# Side-chain replacements in a nanobody against a Bacteroidota DUF4476 protein

The starting design was a 125-residue nanobody, modelled against a largely helical surface of a DUF4476 domain-containing protein from a Bacteroidota bacterium. All structures and binding effects described here were computed, and experiments might show something different.

Target sequence: MRGAWMLLVMGSLWGQSCIVASMSEVEFNYFRMEVASQSIESSRIALLKAVLPEHCLSAAQLRDLLWTLDYESSRVEVLRFAADRVYNPATLHEILEPLFTTESGKREFERWWEKWQKSRSKK

Starting nanobody: EVQLVESGGGLVQPGGSLRLSCAASGVISNIYASGWFRQAPGKGREFVATHRRRGNVDRTNYADSVKGRFTISRDNAGNSVYLQMNSLRAEDTAVYYCLFVERRPVLFPRYIVYWGQGTQVTVSS

The predicted pose of the binder on its target:
């Protein structure tokens, strides 16, 4: 029981290790449409922050969800929240870069990328 | 018809504490998540905290600015969510909005977001 408890604690702290997307293509498209259907951006952000911690995403799926947000600041906010749910994080920079076209958006995205890469490597 | 009613806001000195409550007036058949956002003057709504229950496991997420100071909880018996706010700072001054996310059990997930009317929290000496 001691070893099983430690594994449960590690599993709980690590949560859902992301190896593959947790939604089918159909499930994901319905969820994306539900997010897009929210009439105000704070509702889109709230829905994403409520649901995404229970799921694993491809970088492309995260991109498509971020496209539902009107503001680049909202896109960065959700990116910071959800990036650890992406199972193939090496592709994130290339796939997400087009979402950030303003000077401030690009700067915040690159700042996030640098910090996030460091936190993942711990080196 | 579901309405969310916040309470517990008010004026408090820096370092003080407040406990916000939010109750749904109707029945939300499948509460997927509950949480709190806040809006300071001249700013957009900012995420504060969410709470989800999956089976016997409670999951919480906090904005970095409130981690360690704020605690979200939910009433096991009803449609109420709470925010315990400790070590309050001037930058915590905002209107606090509660929310509930309902998940409808259909072929694919459908989500409805309910917002409260807001309660003012003012941290001032």
């Amino acid at each position: 029981m001691r070893g099983a408890w430690m594994l449960l604690v590690m599993g709980s702290l690590w949560g859902q290790s992301c190896i593959v997307a947790s939604m089918s293509e159909v499930e994901f498209n319905y969820f994306r449409m539900e997010v897009a259907s929210q009439s105000i951006e704070s509702s889109r952000i709230a829905l994403l922050k409520a649901v995404l911690p229970e799921h694993c995403l491809s970088a492309a799926q995260l991109r498509d969800l971020l496209w539902t947000l009107d503001y680049e600041s909202s896109r960065v906010e959700v990116l910071r929240f959800a990036a650890d749910r992406v199972y193939n994080p090496a592709t994130l920079h290339e796939i997400l870069e087009p979402l950030f076209t303003t000077e401030s958006g690009k700067r915040e995205f690159e700042r996030w990328w640098e910090k996030w890469q460091k936190s993942r490597s711990k080196k | 018809e579901v309405q969310l009613v916040e309470s517990g806001g008010g004026l408090v000195q820096p370092g003080g504490s407040l406990r916000l409550s939010c109750a749904a007036s109707g029945v939300i058949s499948n509460i997927y998540a509950s949480g709190w956002f806040r809006q300071a003057p001249g700013k957009g709504r900012e995420f504060v905290a969410t709470h989800r229950r999956r089976g016997n496991v409670d999951r919480t997420n906090y904005a970095d600015s409130v981690k360690g100071r704020f605690t979200i909880s939910r009433d096991n018996a009803g449609n109420s969510v709470y925010l315990q706010m400790n070590s309050l700072r001037a930058e915590d001054t905002a209107v606090y909005y509660c929310l509930f996310v309902e998940r409808r059990p259909v072929l694919f997930p459908r989500y409805i977001v309910y917002w409260g009317q807001g309660t003012q929290v003012t941290v001032s000496s």

Residues are numbered sequentially along each chain, not by an antibody scheme. The nanobody's framework residues Phe37, Arg45, Phe47, Asn61 and Trp115 covered target residues Ser42, Ser43, Ile45, Ala46, Lys49 and Phe81. CDR3 lay along the target from Val26 to Glu34 and reached Leu47 and Val51, while CDR1 and CDR2 met its Val51, Pro53 and Glu54. Each round introduced replacements into the working design, the best nanobody so far, and was judged against it.

## p.Thr50Trp + p.Arg110Leu + p.Tyr111Leu + p.Val113Lys

In CDR3, Arg110 formed a salt bridge with target Glu34, Tyr111 rested against target Phe31, Leu47 and Val51, and Val113 grazed target Gln38, Ser43 and Leu47. Thr50 in CDR2 brushed target Lys49. Predicted affinity fell sharply, and the variant was dropped. No reliable pose emerged; the lost charge pair, lost ring and added bulk were all possible causes.

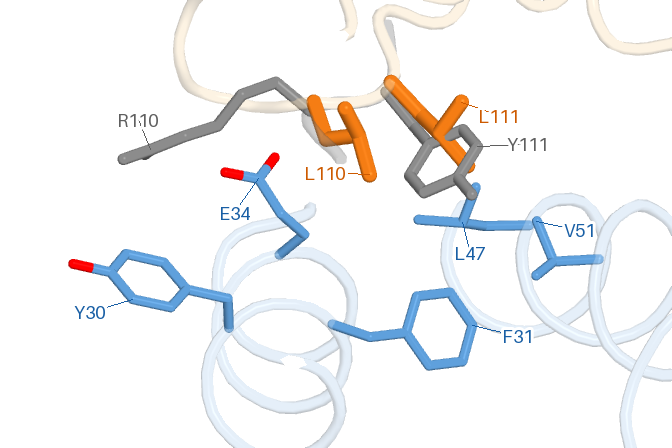
p.Tyr111Leu and p.Arg110Leu laid onto the earlier pose near target Phe31, Glu34, Leu47 and Val51, with old side chains gray, new ones orange and target residues blue. Throughout, dashed lines are the polar contacts of just the one model drawn; the text counts only contacts that most of the models share.

## p.Ala33Ser + p.Leu99Ile + p.Phe108Trp + p.Tyr111Leu

Ala33 in CDR1 and Leu99 in CDR3 only skimmed target Ala50 and Ala46, respectively. Phe108 in CDR3 lay on target Val26, Glu27 and Tyr30, and Tyr111 on its hydrophobic patch. The variant was expected to be a weaker binder and was discarded. Its placement was uncertain, although two setbacks sharing Leu111 suggested that the ring mattered.

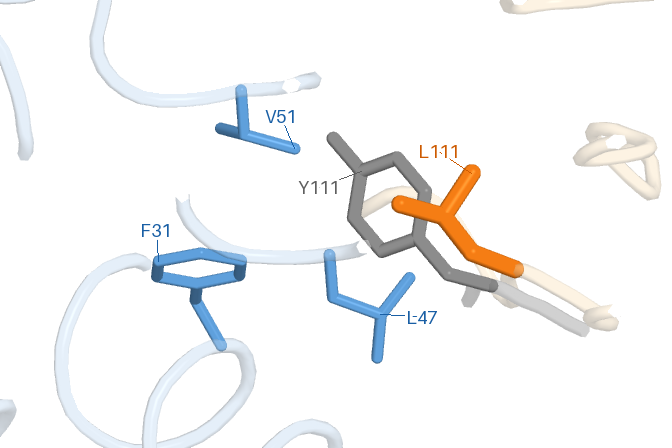
p.Tyr111Leu beside target Phe31, Leu47 and Val51.

## p.Tyr32Trp + p.Arg52Asn

Tyr32 in CDR1 touched target Val51, while Arg52 in CDR2 met target Pro53 and paired with Glu54. Computed binding was about the same, so the working design stood. Both new residues hydrogen-bonded to the backbone of target Ala50, Trp32 reached target Glu54, and binder Arg59 engaged target Pro53. These contacts may have offset the missing salt bridge.

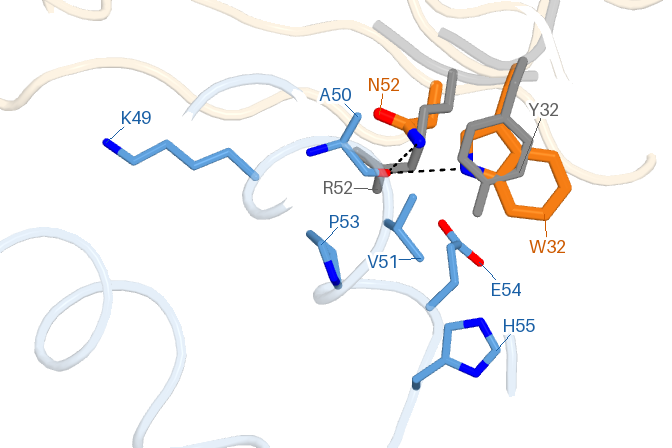
p.Tyr32Trp and p.Arg52Asn near target Ala50, Val51, Pro53 and Glu54.

## p.Leu99Arg + p.Val101Ala

These CDR3 residues made only glancing contact, Leu99 with target Ala46 and Val101 with target Leu47 and Ala50. Computed binding went down steeply, and neither replacement was kept. The complex could not be modelled with confidence. A charge facing this nonpolar surface, or a gap left by alanine, could have been responsible.

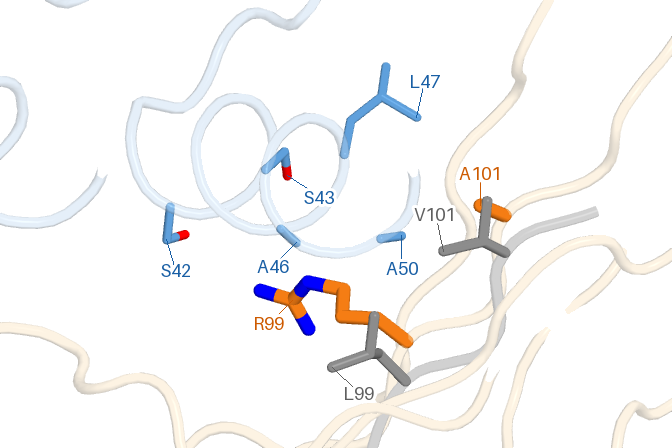
p.Leu99Arg and p.Val101Ala opposite target Ala46, Leu47 and Ala50.

## p.Ala33Pro + p.Arg110Tyr

Ala33 sat at the edge of target Ala50, and Arg110 supplied the salt bridge to target Glu34. Predicted affinity was far lower, and the pair was rejected. Without a dependable pose, distortion of CDR1 by proline could not be distinguished from loss of the arginine.

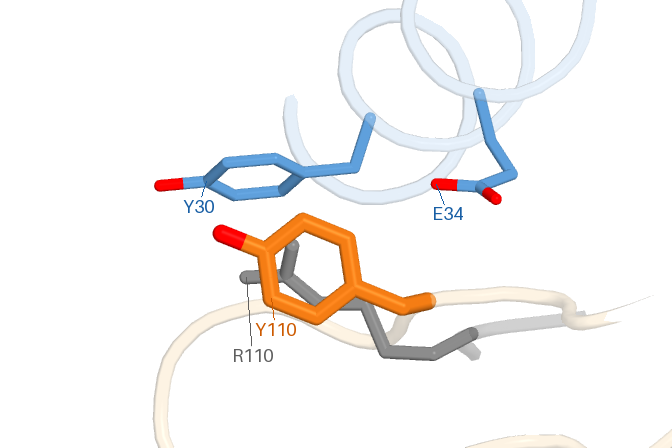
p.Arg110Tyr beside target Tyr30 and Glu34.

## p.Val113Ile

Val113 lay just within reach of target Gln38, Ser43 and Leu47. Predicted affinity held steady, and valine stayed. Isoleucine's extra carbon settled against target Ser43 and Leu47, apparently adding too little to matter.

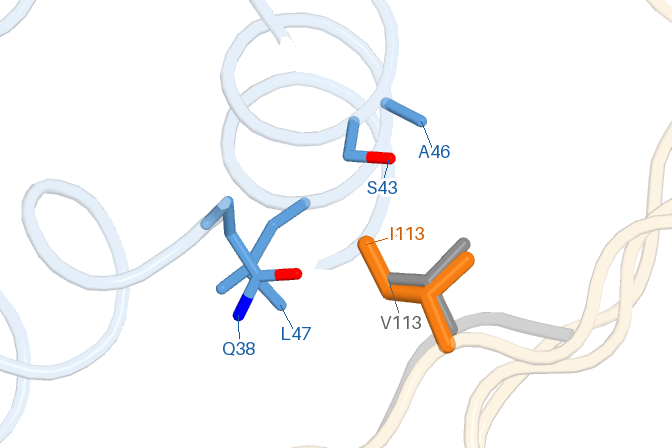
p.Val113Ile near target Gln38, Ser43 and Leu47.

## p.Phe108Tyr

Phe108 spanned target Val26, Glu27 and Tyr30. Computed binding was essentially unchanged, and the replacement was not adopted. Tyr108 kept only the contact with target Tyr30, suggesting that the other two contributed little.

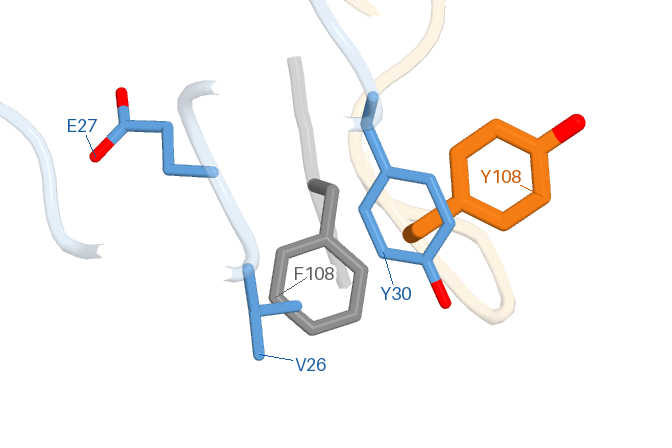
p.Phe108Tyr against target Val26, Glu27 and Tyr30.

## p.Arg52Lys + p.Phe108Ile

Arg52 engaged target Pro53 and Glu54, and Phe108 covered the patch around target Tyr30. The variant was expected to bind about as well, leaving the working design in place. Lys52 preserved the salt bridge and hydrogen-bonded to the backbone of target Ala50, while Ile108 still touched target Tyr30. Each seemed to retain enough of its predecessor's role.

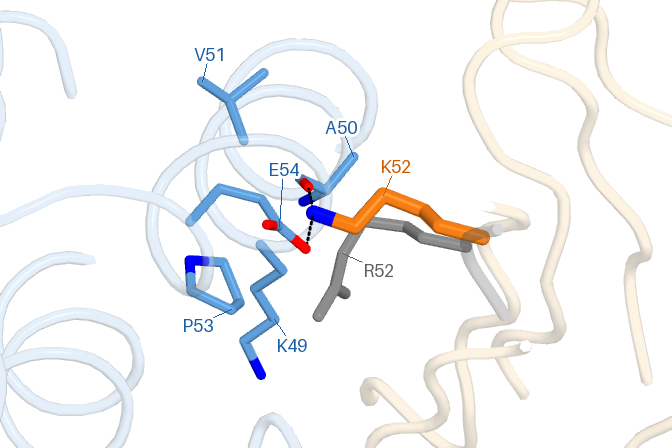
p.Arg52Lys near target Ala50, Pro53 and Glu54.

## p.Tyr32Phe + p.Pro105Gly

Tyr32 leaned on target Val51, whereas Pro105 in CDR3 had no lasting target contact. Predicted affinity rose, and this became the working design. Phe32 contacted both target Ala50 and Val51, while Gly105 made no steady contact. The backbone of binder Tyr111 gained a hydrogen bond to target Glu34, and binder Val113 settled on target Ser43. Either a less polar ring or a more flexible loop might explain the gain.

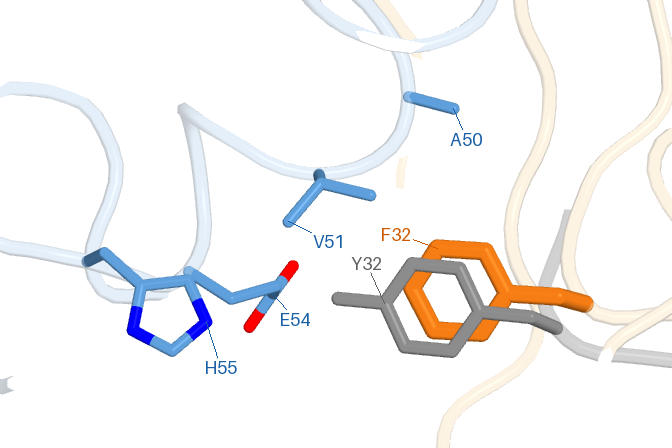
p.Tyr32Phe beside target Ala50 and Val51.

## p.Phe108Trp + p.Pro109Val + p.Tyr111Glu + p.Val113Ile

Within CDR3, Phe108 and, faintly, Pro109 met target Tyr30, and Val113 met target Ser43. Tyr111 covered target Phe31, Leu47 and Val51, its backbone bonding to Glu34 and Gln38. The variant was expected to be a much weaker binder and was abandoned. No trustworthy pose was found. A carboxylate on a hydrophobic patch, close to target Glu34, was a plausible but unisolated cause.

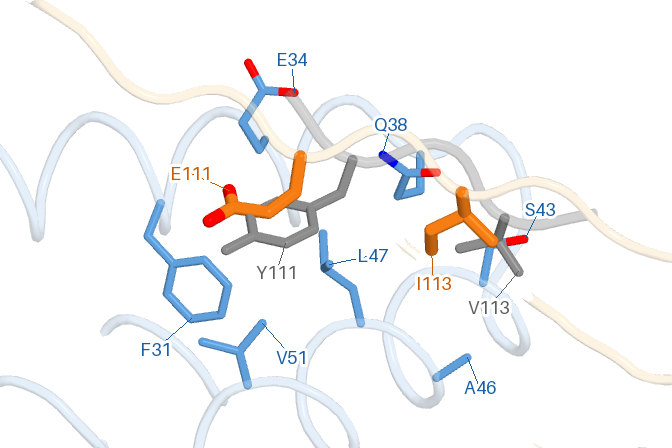
p.Tyr111Glu and p.Val113Ile near target Phe31, Glu34, Ser43, Leu47 and Val51.

## p.Val101Ile

Val101 scarcely reached target Leu47 and Ala50. Predicted affinity rose markedly, and isoleucine was carried forward. Ile101 fitted against target Ala46 and Leu47, and binder Trp115 gained contact with target Ile40. One added carbon probably filled a hydrophobic gap, a reading consistent with the earlier setback involving the smaller alanine.

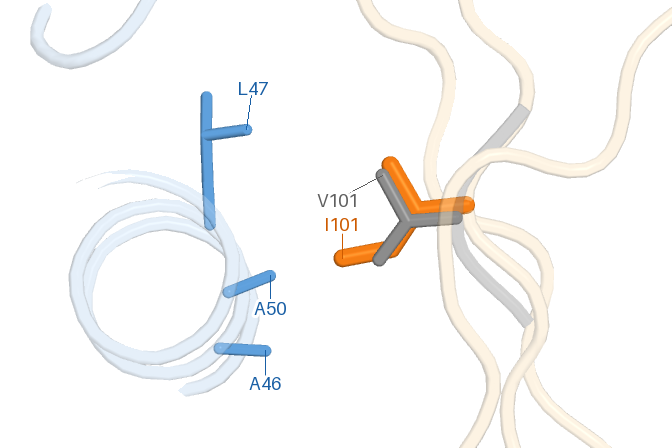
p.Val101Ile facing target Ala46, Leu47 and Ala50.

## p.Arg54Ile + p.Gly55Asp + p.Leu107Tyr + p.Val113Ile

Arg54 in CDR2 formed a salt bridge with target Glu54, and Val113 touched target Ser43. Neither Gly55 in CDR2 nor Leu107 in CDR3 had a stable contact. Computed binding went up, and all four replacements entered the working design. Ile54 lay against target Glu54, Ile113 added target Gln38, and binder Arg52 bonded to the backbone of target Ala50. Asp55 and Tyr107 made no steady contacts, and the salt bridges of binder positions 54 and 110 disappeared, so the contacts did not readily explain the gain.

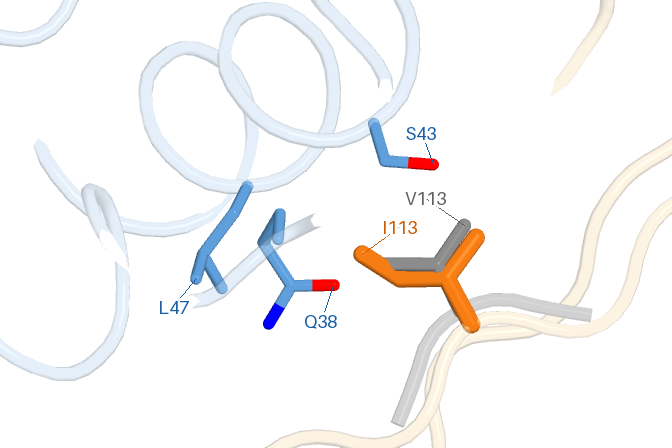
p.Val113Ile beside target Gln38, Ser43 and Leu47.

## p.Leu99Ile

Leu99 bordered target Ala46. Predicted affinity scarcely moved, and leucine remained. The isomer made the same marginal contact, presumably leaving the interface much as it was.

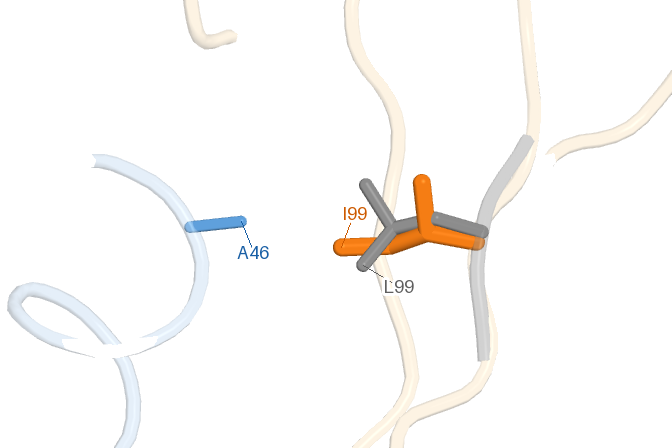
p.Leu99Ile opposite target Ala46.

## p.Arg52Tyr + p.Ile54Lys + p.Leu99Glu + p.Phe108Met

Arg52 bonded to the backbone of target Ala50, Ile54 touched target Glu54, Leu99 skirted target Ala46, and Phe108 covered target Val26 and Tyr30. Predicted affinity was lower, and the variant was set aside. Tyr52 shifted to target Pro53 and Glu54, Lys54 restored a salt bridge with the latter, and Met108 kept the old contacts. The lost backbone bond, or the charge of Glu99 beside target Ala46, may have outweighed the new interactions.

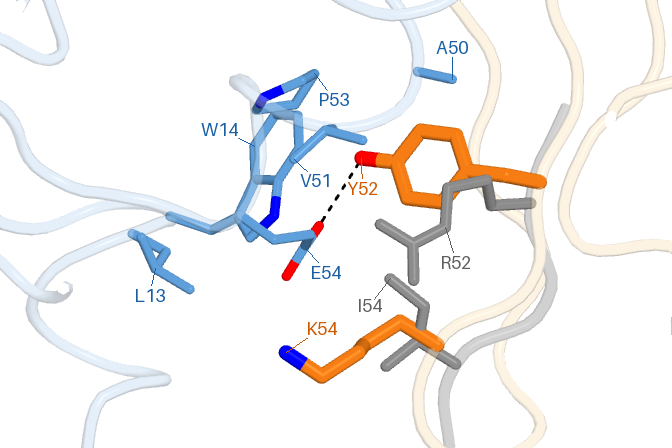
p.Arg52Tyr and p.Ile54Lys near target Ala50, Pro53 and Glu54.

## p.Leu99Phe + p.Ile113Phe

Leu99 hardly met target Ala46, while Ile113 rested on target Gln38 and Ser43. Computed binding stayed level, and neither ring was retained. Both reached target Ala46, and Phe113 added target Leu47 to its existing contacts. The site evidently had room for bulk without rewarding it.

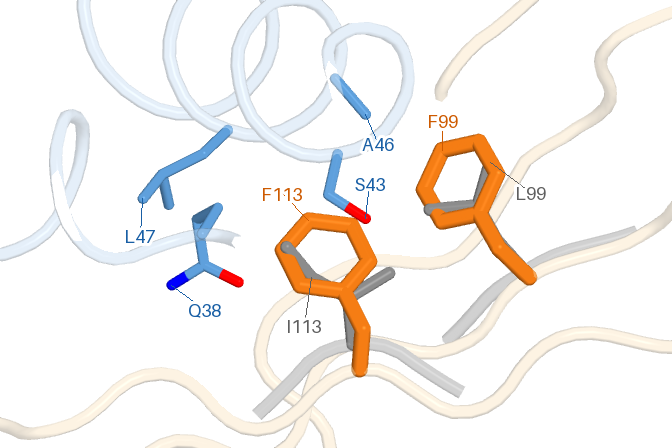
p.Ile113Phe and p.Leu99Phe near target Gln38, Ser43, Ala46 and Leu47.

## p.Ile113Val

This reversion shortened the side chain lying on target Gln38 and Ser43. Predicted affinity was comparable, and isoleucine stayed. Val113 touched only target Ser43, implying that the earlier four-residue gain owed little to this position.

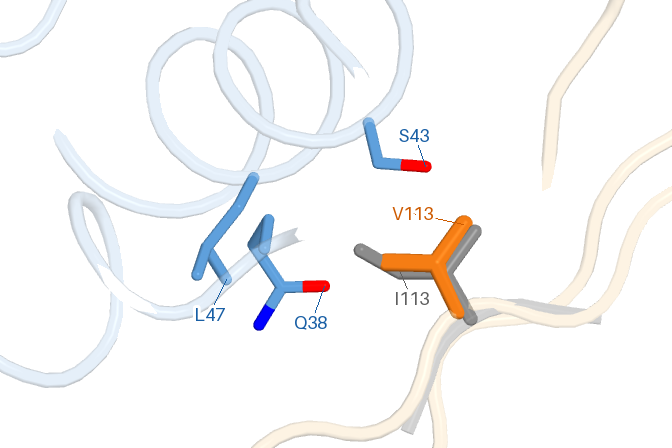
p.Ile113Val beside target Gln38 and Ser43.

## p.Phe32Leu + p.Pro109Leu + p.Tyr111Phe + p.Ile113Val

Phe32 covered target Ala50 and Val51, Pro109 brushed target Tyr30 and Glu34, and Ile113 met target Gln38 and Ser43. Tyr111 lay on target Glu34 and Leu47, with backbone bonds to Glu34 and Gln38. Computed binding went down, and the working design was kept. Leu109 settled on target Tyr30 and Phe111 reached target Phe31, but Leu32 lost target Val51, and positions 111 and 113 both lost target Gln38. Since Val113 alone had been neutral, the cost probably lay among the other three replacements.

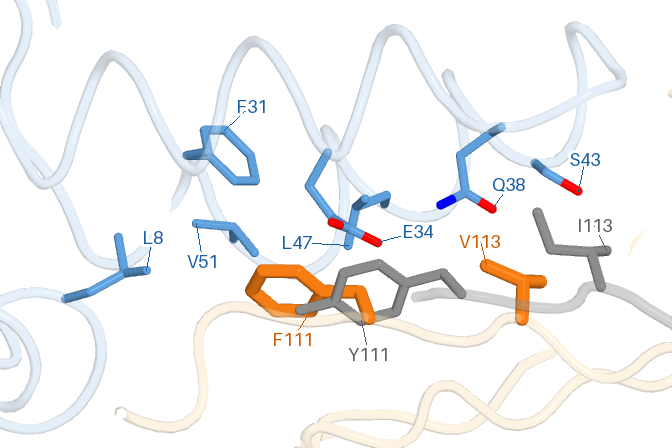
p.Tyr111Phe and p.Ile113Val near target Phe31, Glu34, Gln38, Ser43 and Leu47.

## p.Phe108Thr

Phe108 rested on target Val26 and Tyr30, its backbone hydrogen-bonded to the latter. Predicted affinity was little altered, and phenylalanine remained. Thr108 still touched target Tyr30, suggesting that a ring was dispensable here.

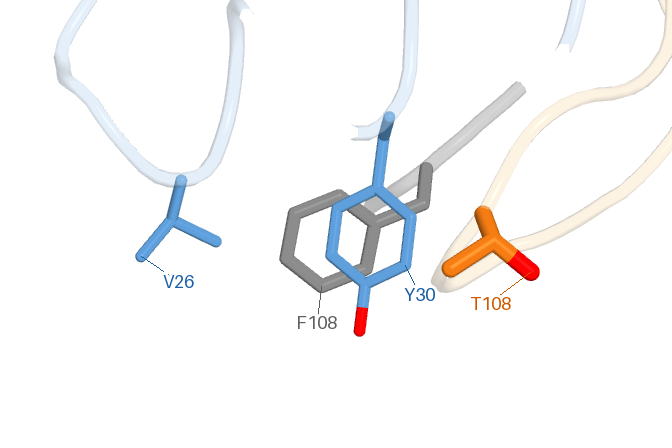
p.Phe108Thr beside target Val26 and Tyr30.

## The final design

The best design carried p.Tyr32Phe + p.Arg54Ile + p.Gly55Asp + p.Val101Ile + p.Pro105Gly + p.Leu107Tyr + p.Val113Ile. It was expected to be a much stronger binder than the start, and its interface was modelled with confidence.

Final nanobody: EVQLVESGGGLVQPGGSLRLSCAASGVISNIFASGWFRQAPGKGREFVATHRRIDNVDRTNYADSVKGRFTISRDNAGNSVYLQMNSLRAEDTAVYYCLFIERRGVYFPRYIIYWGQGTQVTVSS

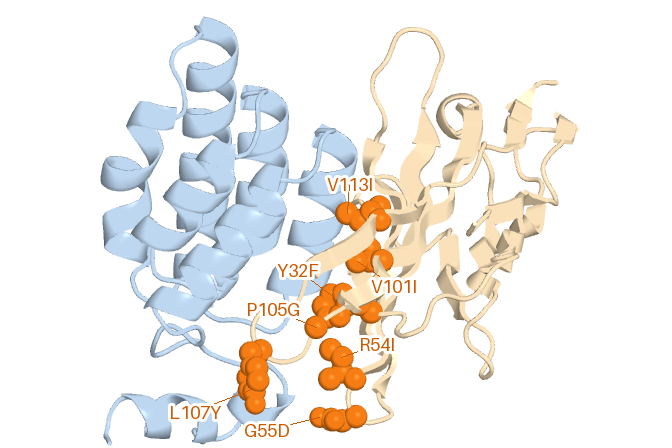
The final complex, with the target pale blue, the binder pale orange and side chains that differ from the start as orange spheres.

## What the predictions favored

The predictions favored close hydrophobic packing on the target helix bearing Ala46, Leu47, Ala50 and Val51. Isoleucine at binder position 101 gave the only gain traceable to a single replacement. Phe32 and Tyr111 also appeared well suited: every variant replacing Tyr111 had lower predicted affinity, although each carried other changes. Framework residues Phe37, Arg45, Phe47, Asn61 and Trp115 completed the interface but were never varied.

Binder position 108 accepted several uncharged side chains against target Tyr30, and positions 99 and 113 accepted nonpolar residues of different sizes. Salt bridges at positions 54 and 110 appeared dispensable, though both variants lacking Arg110 fared badly, and binder Arg59 still paired with target Glu54 in the final model. The predictions argued against charges at positions 99, 111 and 113, a smaller residue at 101, tryptophan at 108 and proline at 33, with the caution that each was tried only alongside other replacements.